# Fitting a nanobody to the CI repressor

A histidine sits in a short loop of the CI repressor from Enterobacteriaceae, between a helix and a strand. Its ring can both pack against side chains and form hydrogen bonds, making it a landmark of the surface explored here.

The target sequence: MAGLQHTQTPPKYQYRFTALDRADSQAKPCKIIVEATSEHEARKVLAAHYILSLAAVLPIQEVRHA

The starting binder, a nanobody: EVQLVESGGGLVQPGGSLRLSCAASGFTSSLLYESWVRQAPGKGLEWVATIYIRRGTTDYVDSVKGRFTISRDNAKKSLYLQMNSLRAEDTAVYYCAALYRSPDDPDWLRYYRGQGTLVTVSS

A model of the two together, with the target as the first chain:
Amino acid sequence: MAGLQHTQTPPKYQYRFTALDRADSQAKPCKIIVEATSEHEARKVLAAHYILSLAAVLPIQEVRHA
Amino acid sequence: EVQLVESGGGLVQPGGSLRLSCAASGFTSSLLYESWVRQAPGKGLEWVATIYIRRGTTDYVDSVKGRFTISRDNAKKSLYLQMNSLRAEDTAVYYCAALYRSPDDPDWLRYYRGQGTLVTVSS
């Protein structure tokens, strides 16, 4: 993915979760990747639908057009 | 990859109505659900509504139940949010978001959020 630019944005991280579907307690755990500025932000979007266990946090570096 | 473009935001009076649209492109056949989330000025993100693509069922945050309706036109690959009886506290940037399975990494789902459309409810 190239060409998109962000100016004056907070740093983003890739948050990797193991997730259980709240609507189906019989569902197998799944793995979800979210790009967000904080763990709280990442969890907030998904928590309505999933029970989340954080598996990893990776820093993200974006290519900028200069 | 999935691209999401929101539109339909604007200035509206309290009690008014507005319809937001979100156009999706890319790998939409792997789409599991689409949602609307919003961020009021100086606040964090708040989930608003979700439509589950395969089942077609919908869910809403309590504060918008009976006023907002999420829907999808599968032929146009478009998500909508019909907002009625708008209140000042509905003022926010509204984002559409999607959860999908990447064909390149089938063990992982990806969450993607668009750039947002501003809704201002003010007299």

Every structure and outcome below comes from computational prediction, with nothing measured at the bench. Numbering runs sequentially along each chain rather than by an antibody scheme. All mutations are in the binder, and each variant is compared with the baseline, the best design so far.

## CDR3 and the target strand

Problem: What does p.Tyr111Leu do in CDR3, the third binding loop?

Solution: Computed binding goes up, and this variant becomes the baseline. The starting design cannot be placed reliably on the target. Now Leu111 forms a backbone hydrogen bond with target Ile33 and nestles against Val34, Val45 and Leu46, a greasy patch that probably suits leucine better than the larger, more polar tyrosine.

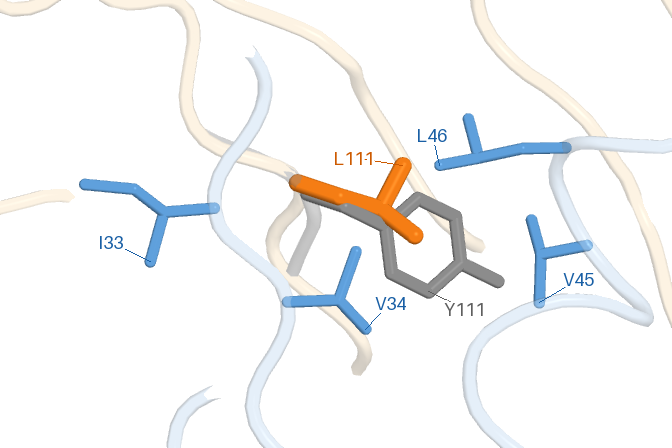
The p.Tyr111Leu mutation, old side chain in gray and new in orange, with target Ile33, Val34, Val45 and Leu46 in blue. The close-ups each come from a single predicted structure, whose polar contacts are dashed; the text follows the consensus of the predictions, so the two can differ.

Problem: How does p.Arg110Ile fare next door?

Solution: The predicted effect is positive, and the mutation is kept. Arg110 lies against target Ile33 and forms a salt bridge with Glu35, whereas isoleucine only grazes Ile33. These contacts do not explain the gain.

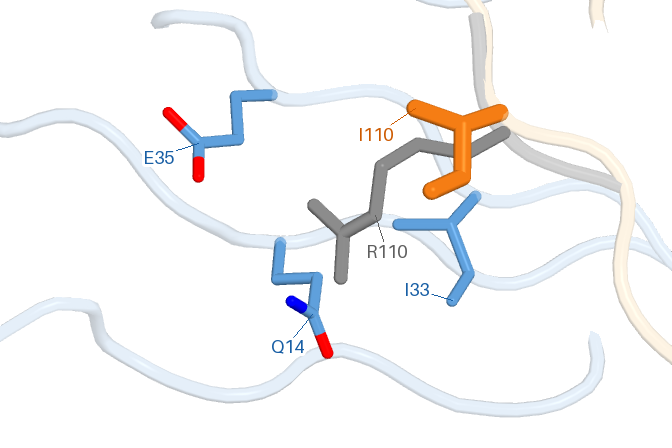
The p.Arg110Ile mutation beside target Gln14, Ile33 and Glu35.

Problem: What happens when p.Leu109Arg adds a charge to CDR3?

Solution: Computed binding drops sharply, so leucine stays. Leu109 rests on target Cys30 and Ile32 while its backbone pairs with Lys31 and Ile33. With arginine, no dependable pose emerges, suggesting that this baseline relies on leucine's fit.

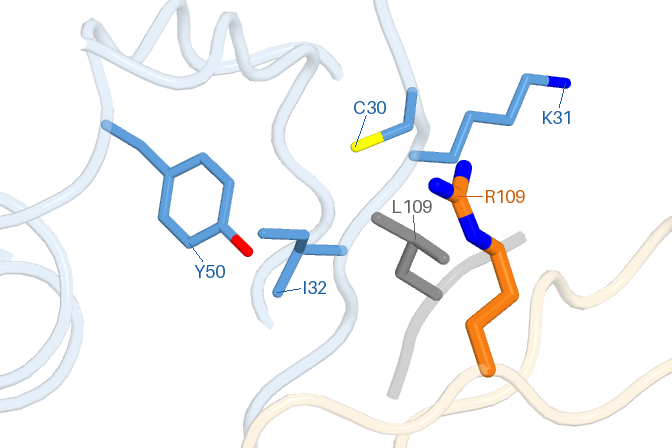
The p.Leu109Arg mutation with target Cys30, Lys31, Ile32 and Tyr50.

Problem: What about a smaller CDR3 side chain, with p.Trp108Leu?

Solution: This is predicted to weaken binding and is dropped. Tryptophan spans target Arg16, Lys31, Ile32 and Ile33, while leucine reaches only Lys31 and Ile33. Binder Asp107 gains a backbone hydrogen bond with target Lys31, apparently too little to replace the broad ring.

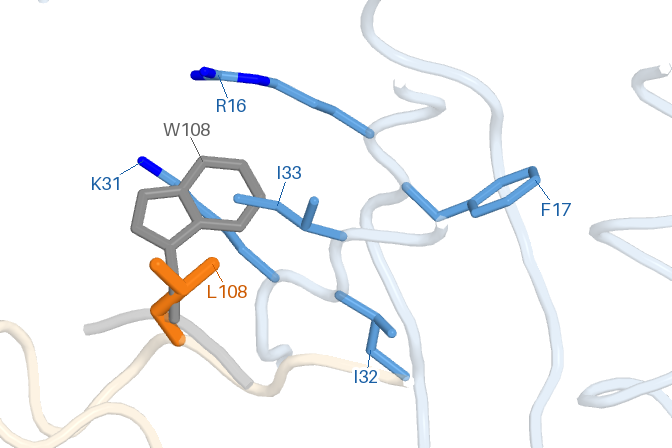
The p.Trp108Leu mutation near target Arg16, Lys31, Ile32 and Ile33.

## CDR2 and CDR3 together

Problem: What comes of combining p.Tyr52Ser in CDR2 with p.Ala97Ile and p.Ile110Leu in CDR3?

Solution: The predicted effect is strongly negative, and the baseline stands. Binder Tyr52 touches and hydrogen-bonds to target His49, the loop histidine, while Ala97 and Ile110 brush target Val45 and Ile33, respectively. The variant has no reliable placement, and the blame cannot be assigned to one mutation.

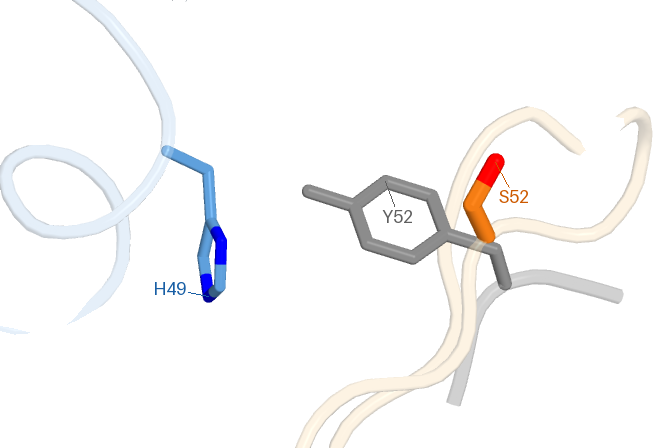
The p.Tyr52Ser mutation beside target His49.

Problem: How do p.Tyr52Arg, p.Trp108Leu and p.Leu109Arg behave together?

Solution: Computed binding is about level, so the baseline is unchanged. Arg52 trades target His49 for a salt bridge with Asp21, and Leu108 again covers less surface. Arg109 now preserves leucine's contacts and adds a hydrogen bond to target Tyr50. Since both CDR3 mutations are unfavorable alone, Arg52 may be compensating.

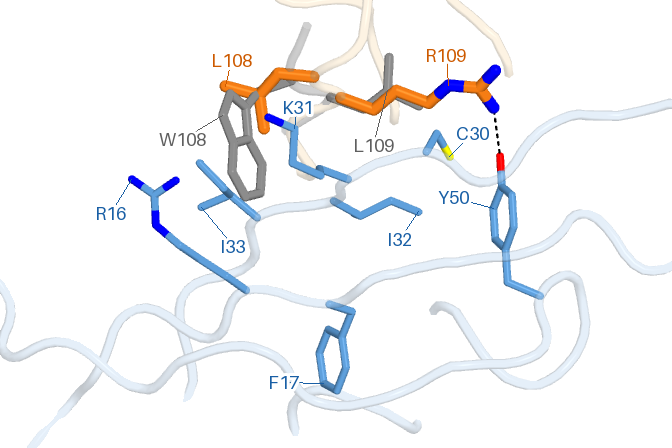
The p.Leu109Arg and p.Trp108Leu mutations with target Arg16, Cys30 through Ile33, and Tyr50.

## CDR3 between helix and strand

Problem: What does p.Ala97Val do at the base of CDR3?

Solution: It is predicted to be very harmful and is discarded. Alanine lightly touches Val45 on the target helix. Valine makes no lasting contact, and binder Leu99 loses its packing against target Ile32, so the extra bulk may shift the loop.

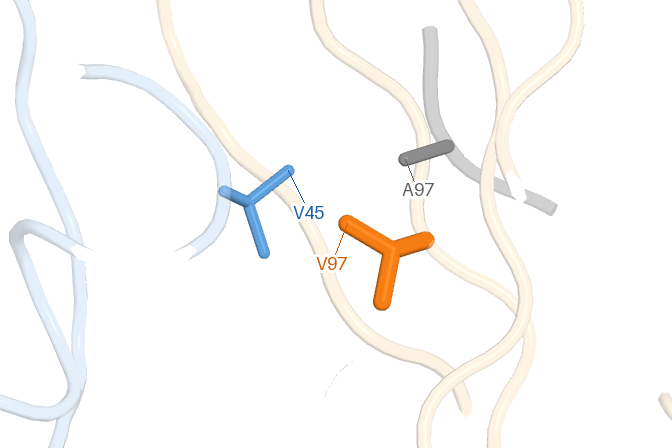
The p.Ala97Val mutation next to target Val45.

Problem: How does p.Leu109Met, a swap between hydrophobic residues, turn out?

Solution: Computed binding falls a long way, and leucine remains. Methionine keeps the packing against target Cys30 and Ile32 and the backbone bonds to Lys31 and Ile33. The contacts leave the loss unexplained, though methionine's greater flexibility could play a part.

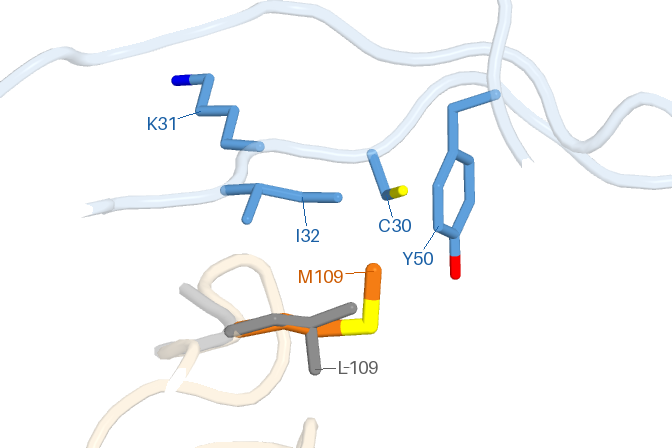
The p.Leu109Met mutation with target Cys30, Lys31, Ile32 and Tyr50.

Problem: And leucine's isomer, through p.Leu109Ile?

Solution: This is predicted to weaken binding greatly and is set aside. Leucine's pairing with the target strand gives way to an uncertain pose. Isoleucine branches closer to the backbone, which suggests that shape matters here beyond hydrophobicity.

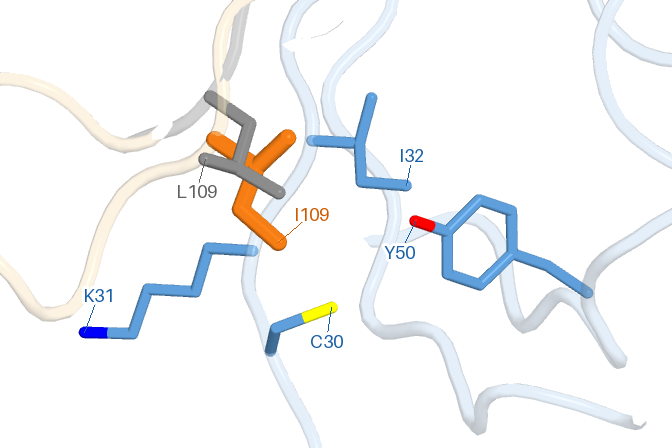
The p.Leu109Ile mutation among target Cys30, Lys31, Ile32 and Tyr50.

## CDR1 and the histidine loop

Problem: What follows from p.Tyr33Ile in CDR1 plus p.Leu99Tyr and p.Ile110Tyr in CDR3?

Solution: Computed binding goes down steeply, and none is kept. In the baseline, binder Tyr33 lies against target His49 and Tyr50, Leu99 meets target Ile32 and Tyr50, and Ile110 skims target Ile33. The variant cannot be positioned with confidence, and the three effects cannot be separated.

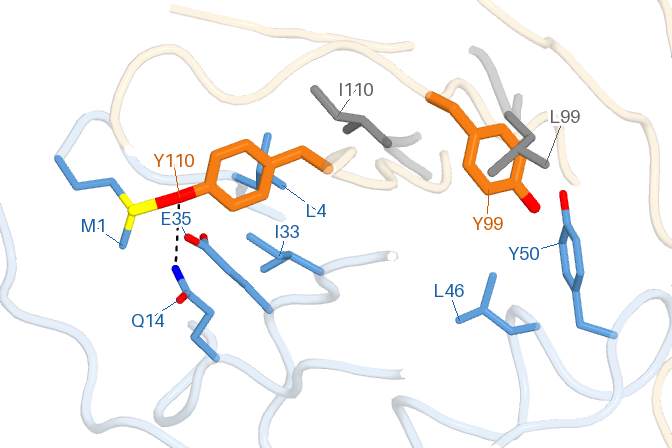
The p.Leu99Tyr and p.Ile110Tyr mutations with target residues including Ile33, Glu35, Leu46 and Tyr50.

Problem: What does p.Tyr33Asn do alone?

Solution: The predicted effect is large and negative, so tyrosine stays. The ring's contacts with target His49 and Tyr50 are replaced by no trustworthy pose at all. A small polar amide is probably a poor packing partner for those rings.

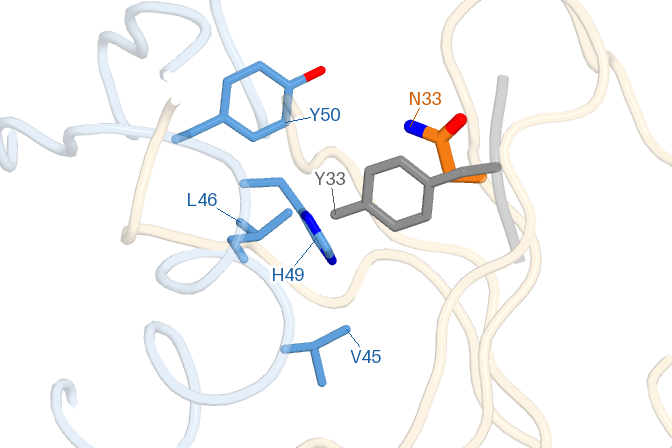
The p.Tyr33Asn variant laid onto the baseline's pose, with target Val45, Leu46, His49 and Tyr50.

Problem: How does p.Tyr33Trp fare alongside p.Asp107Gln and p.Trp108Asp in CDR3?

Solution: The set is predicted to be harmful and is not adopted. Binder Trp33 keeps tyrosine's contacts, reaches target Val45 and Leu46, and hydrogen-bonds to Tyr50. Position 107 still just grazes target Lys31, but Asp108 loses target Arg16 and Ile32. Elsewhere, binder Leu45 gains a backbone hydrogen bond to target Lys44, and binder Leu99 leaves target Tyr50. Losing Trp108 plausibly outweighs the gains, though this variant does not isolate it.

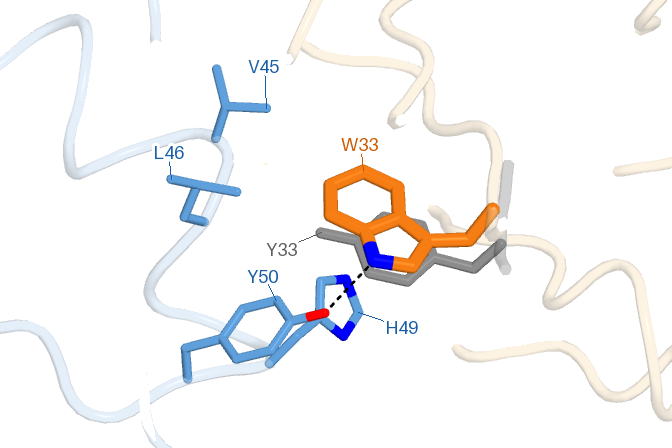
The p.Tyr33Trp mutation with target Val45, Leu46, His49 and Tyr50.

Problem: What happens with p.Tyr33Leu, p.Tyr52Arg and p.Ile110Arg, one in each loop?

Solution: They are predicted to strengthen binding, and all three enter the baseline. Binder Leu33 only brushes target His49 and Tyr50, while Arg52 exchanges target His49 for a salt bridge with Asp21. The restored Arg110 rests more fully on target Ile33, and binder Leu99 gains target Leu46. The new charge pair is a plausible contributor, but the credit belongs to the set.

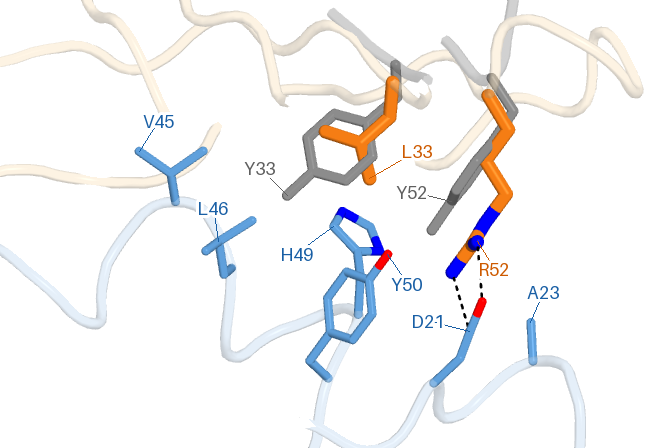
The p.Tyr33Leu and p.Tyr52Arg mutations with target residues including Asp21, His49 and Tyr50.

## The paired strand and the hydrophobic patch

Problem: What if p.Leu111Gly removes a CDR3 side chain altogether?

Solution: Computed binding plunges, so Leu111 is retained. Glycine keeps the backbone bond to target Ile33 but gives up Val34, Val45 and Leu46. Binder Leu45 also loses contact with target Lys44. Backbone pairing seems insufficient without a side chain to cover the patch.

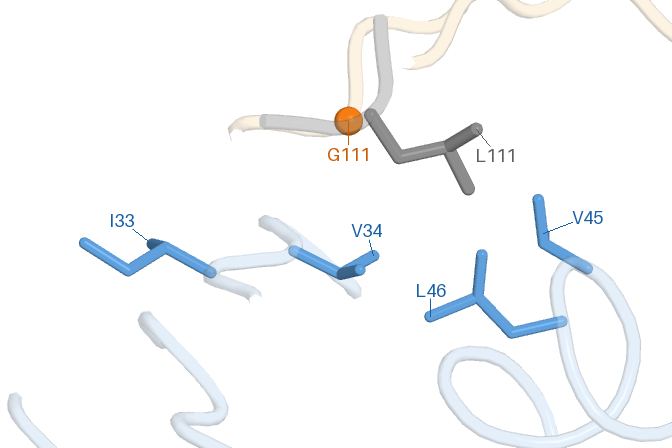
The p.Leu111Gly mutation with target Ile33, Val34, Val45 and Leu46.

Problem: How does p.Leu33Gly in CDR1 combine with p.Trp108Leu and p.Leu109Arg?

Solution: The predicted effect is negative, and the baseline holds. Binder Gly33 has no stable contact, Leu108 loses target Arg16 and Ile32, and binder Leu99 loses target Leu46. Arg109 keeps the strand contacts and hydrogen-bonds to target Tyr50, while target Lys31 gains a salt bridge with binder Asp105 and a backbone bond with binder Asp107. These polar additions apparently fail to repay the lost packing.

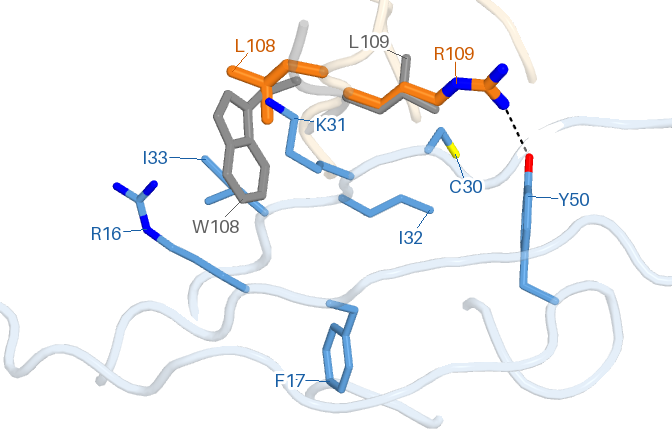
The p.Leu109Arg and p.Trp108Leu mutations near target Arg16, Cys30 through Ile33, and Tyr50.

Problem: What results from p.Leu31Ile in CDR1 with p.Leu109Arg and p.Leu111Tyr?

Solution: Computed binding goes down, and the variant is dropped. Binder position 31 makes no consistent contact either way. Arg109 gains a hydrogen bond to target Tyr50 but loses Ile32, and binder Tyr111 and Leu99 both lose target Leu46. The backbone pairing survives and binder Trp47 adds a hydrogen bond to target His49, so thinner hydrophobic packing is the likely cost.

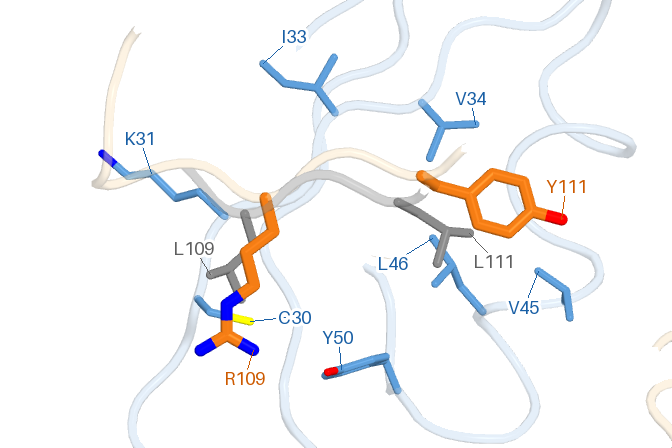
The p.Leu109Arg and p.Leu111Tyr mutations with target residues including Cys30, Val34, Leu46 and Tyr50.

## The whole interface

The best design overall: EVQLVESGGGLVQPGGSLRLSCAASGFTSSLLLESWVRQAPGKGLEWVATIRIRRGTTDYVDSVKGRFTISRDNAKKSLYLQMNSLRAEDTAVYYCAALYRSPDDPDWLRLYRGQGTLVTVSS

It differs from the start by p.Tyr33Leu, p.Tyr52Arg and p.Tyr111Leu. Its computed binding is far better, although confidence in the modelled interface is only moderate.

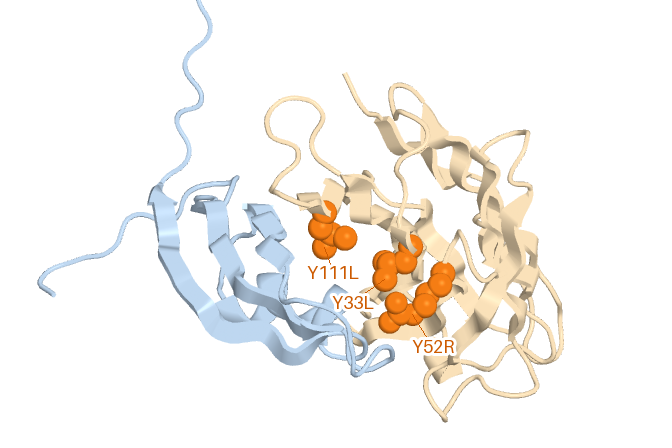
The final complex, with the target in pale blue, the binder in pale orange and side chains that differ from the start as orange spheres.

The predictions favor a CDR3 that pairs its backbone with target Lys31 and Ile33, supported by a broad aromatic ring at binder position 108 and leucines at 109 and 111. Ala97 and Leu99 extend that packing across the target's helix and strands. Position 110 is less settled, since isoleucine and arginine each appear in an improved variant.

Around this core, the favored combination has leucine at binder position 33 and Arg52 paired with target Asp21, while binder Thr50 hydrogen-bonds to target His49. The nanobody framework contributes too: its Val37, Leu45 and Trp47 cover the target helix and histidine loop, and its Arg113 forms a salt bridge with target Glu41.

The predictions argue against enlarging binder Ala97, shrinking Trp108, and placing asparagine at 33 or glycine or tyrosine at 111. Even conservative replacements of Leu109 fare badly, and arginine there breaks even only in one combination. Above all, they favor preserving close hydrophobic packing in CDR3 over trading it for extra hydrogen bonds.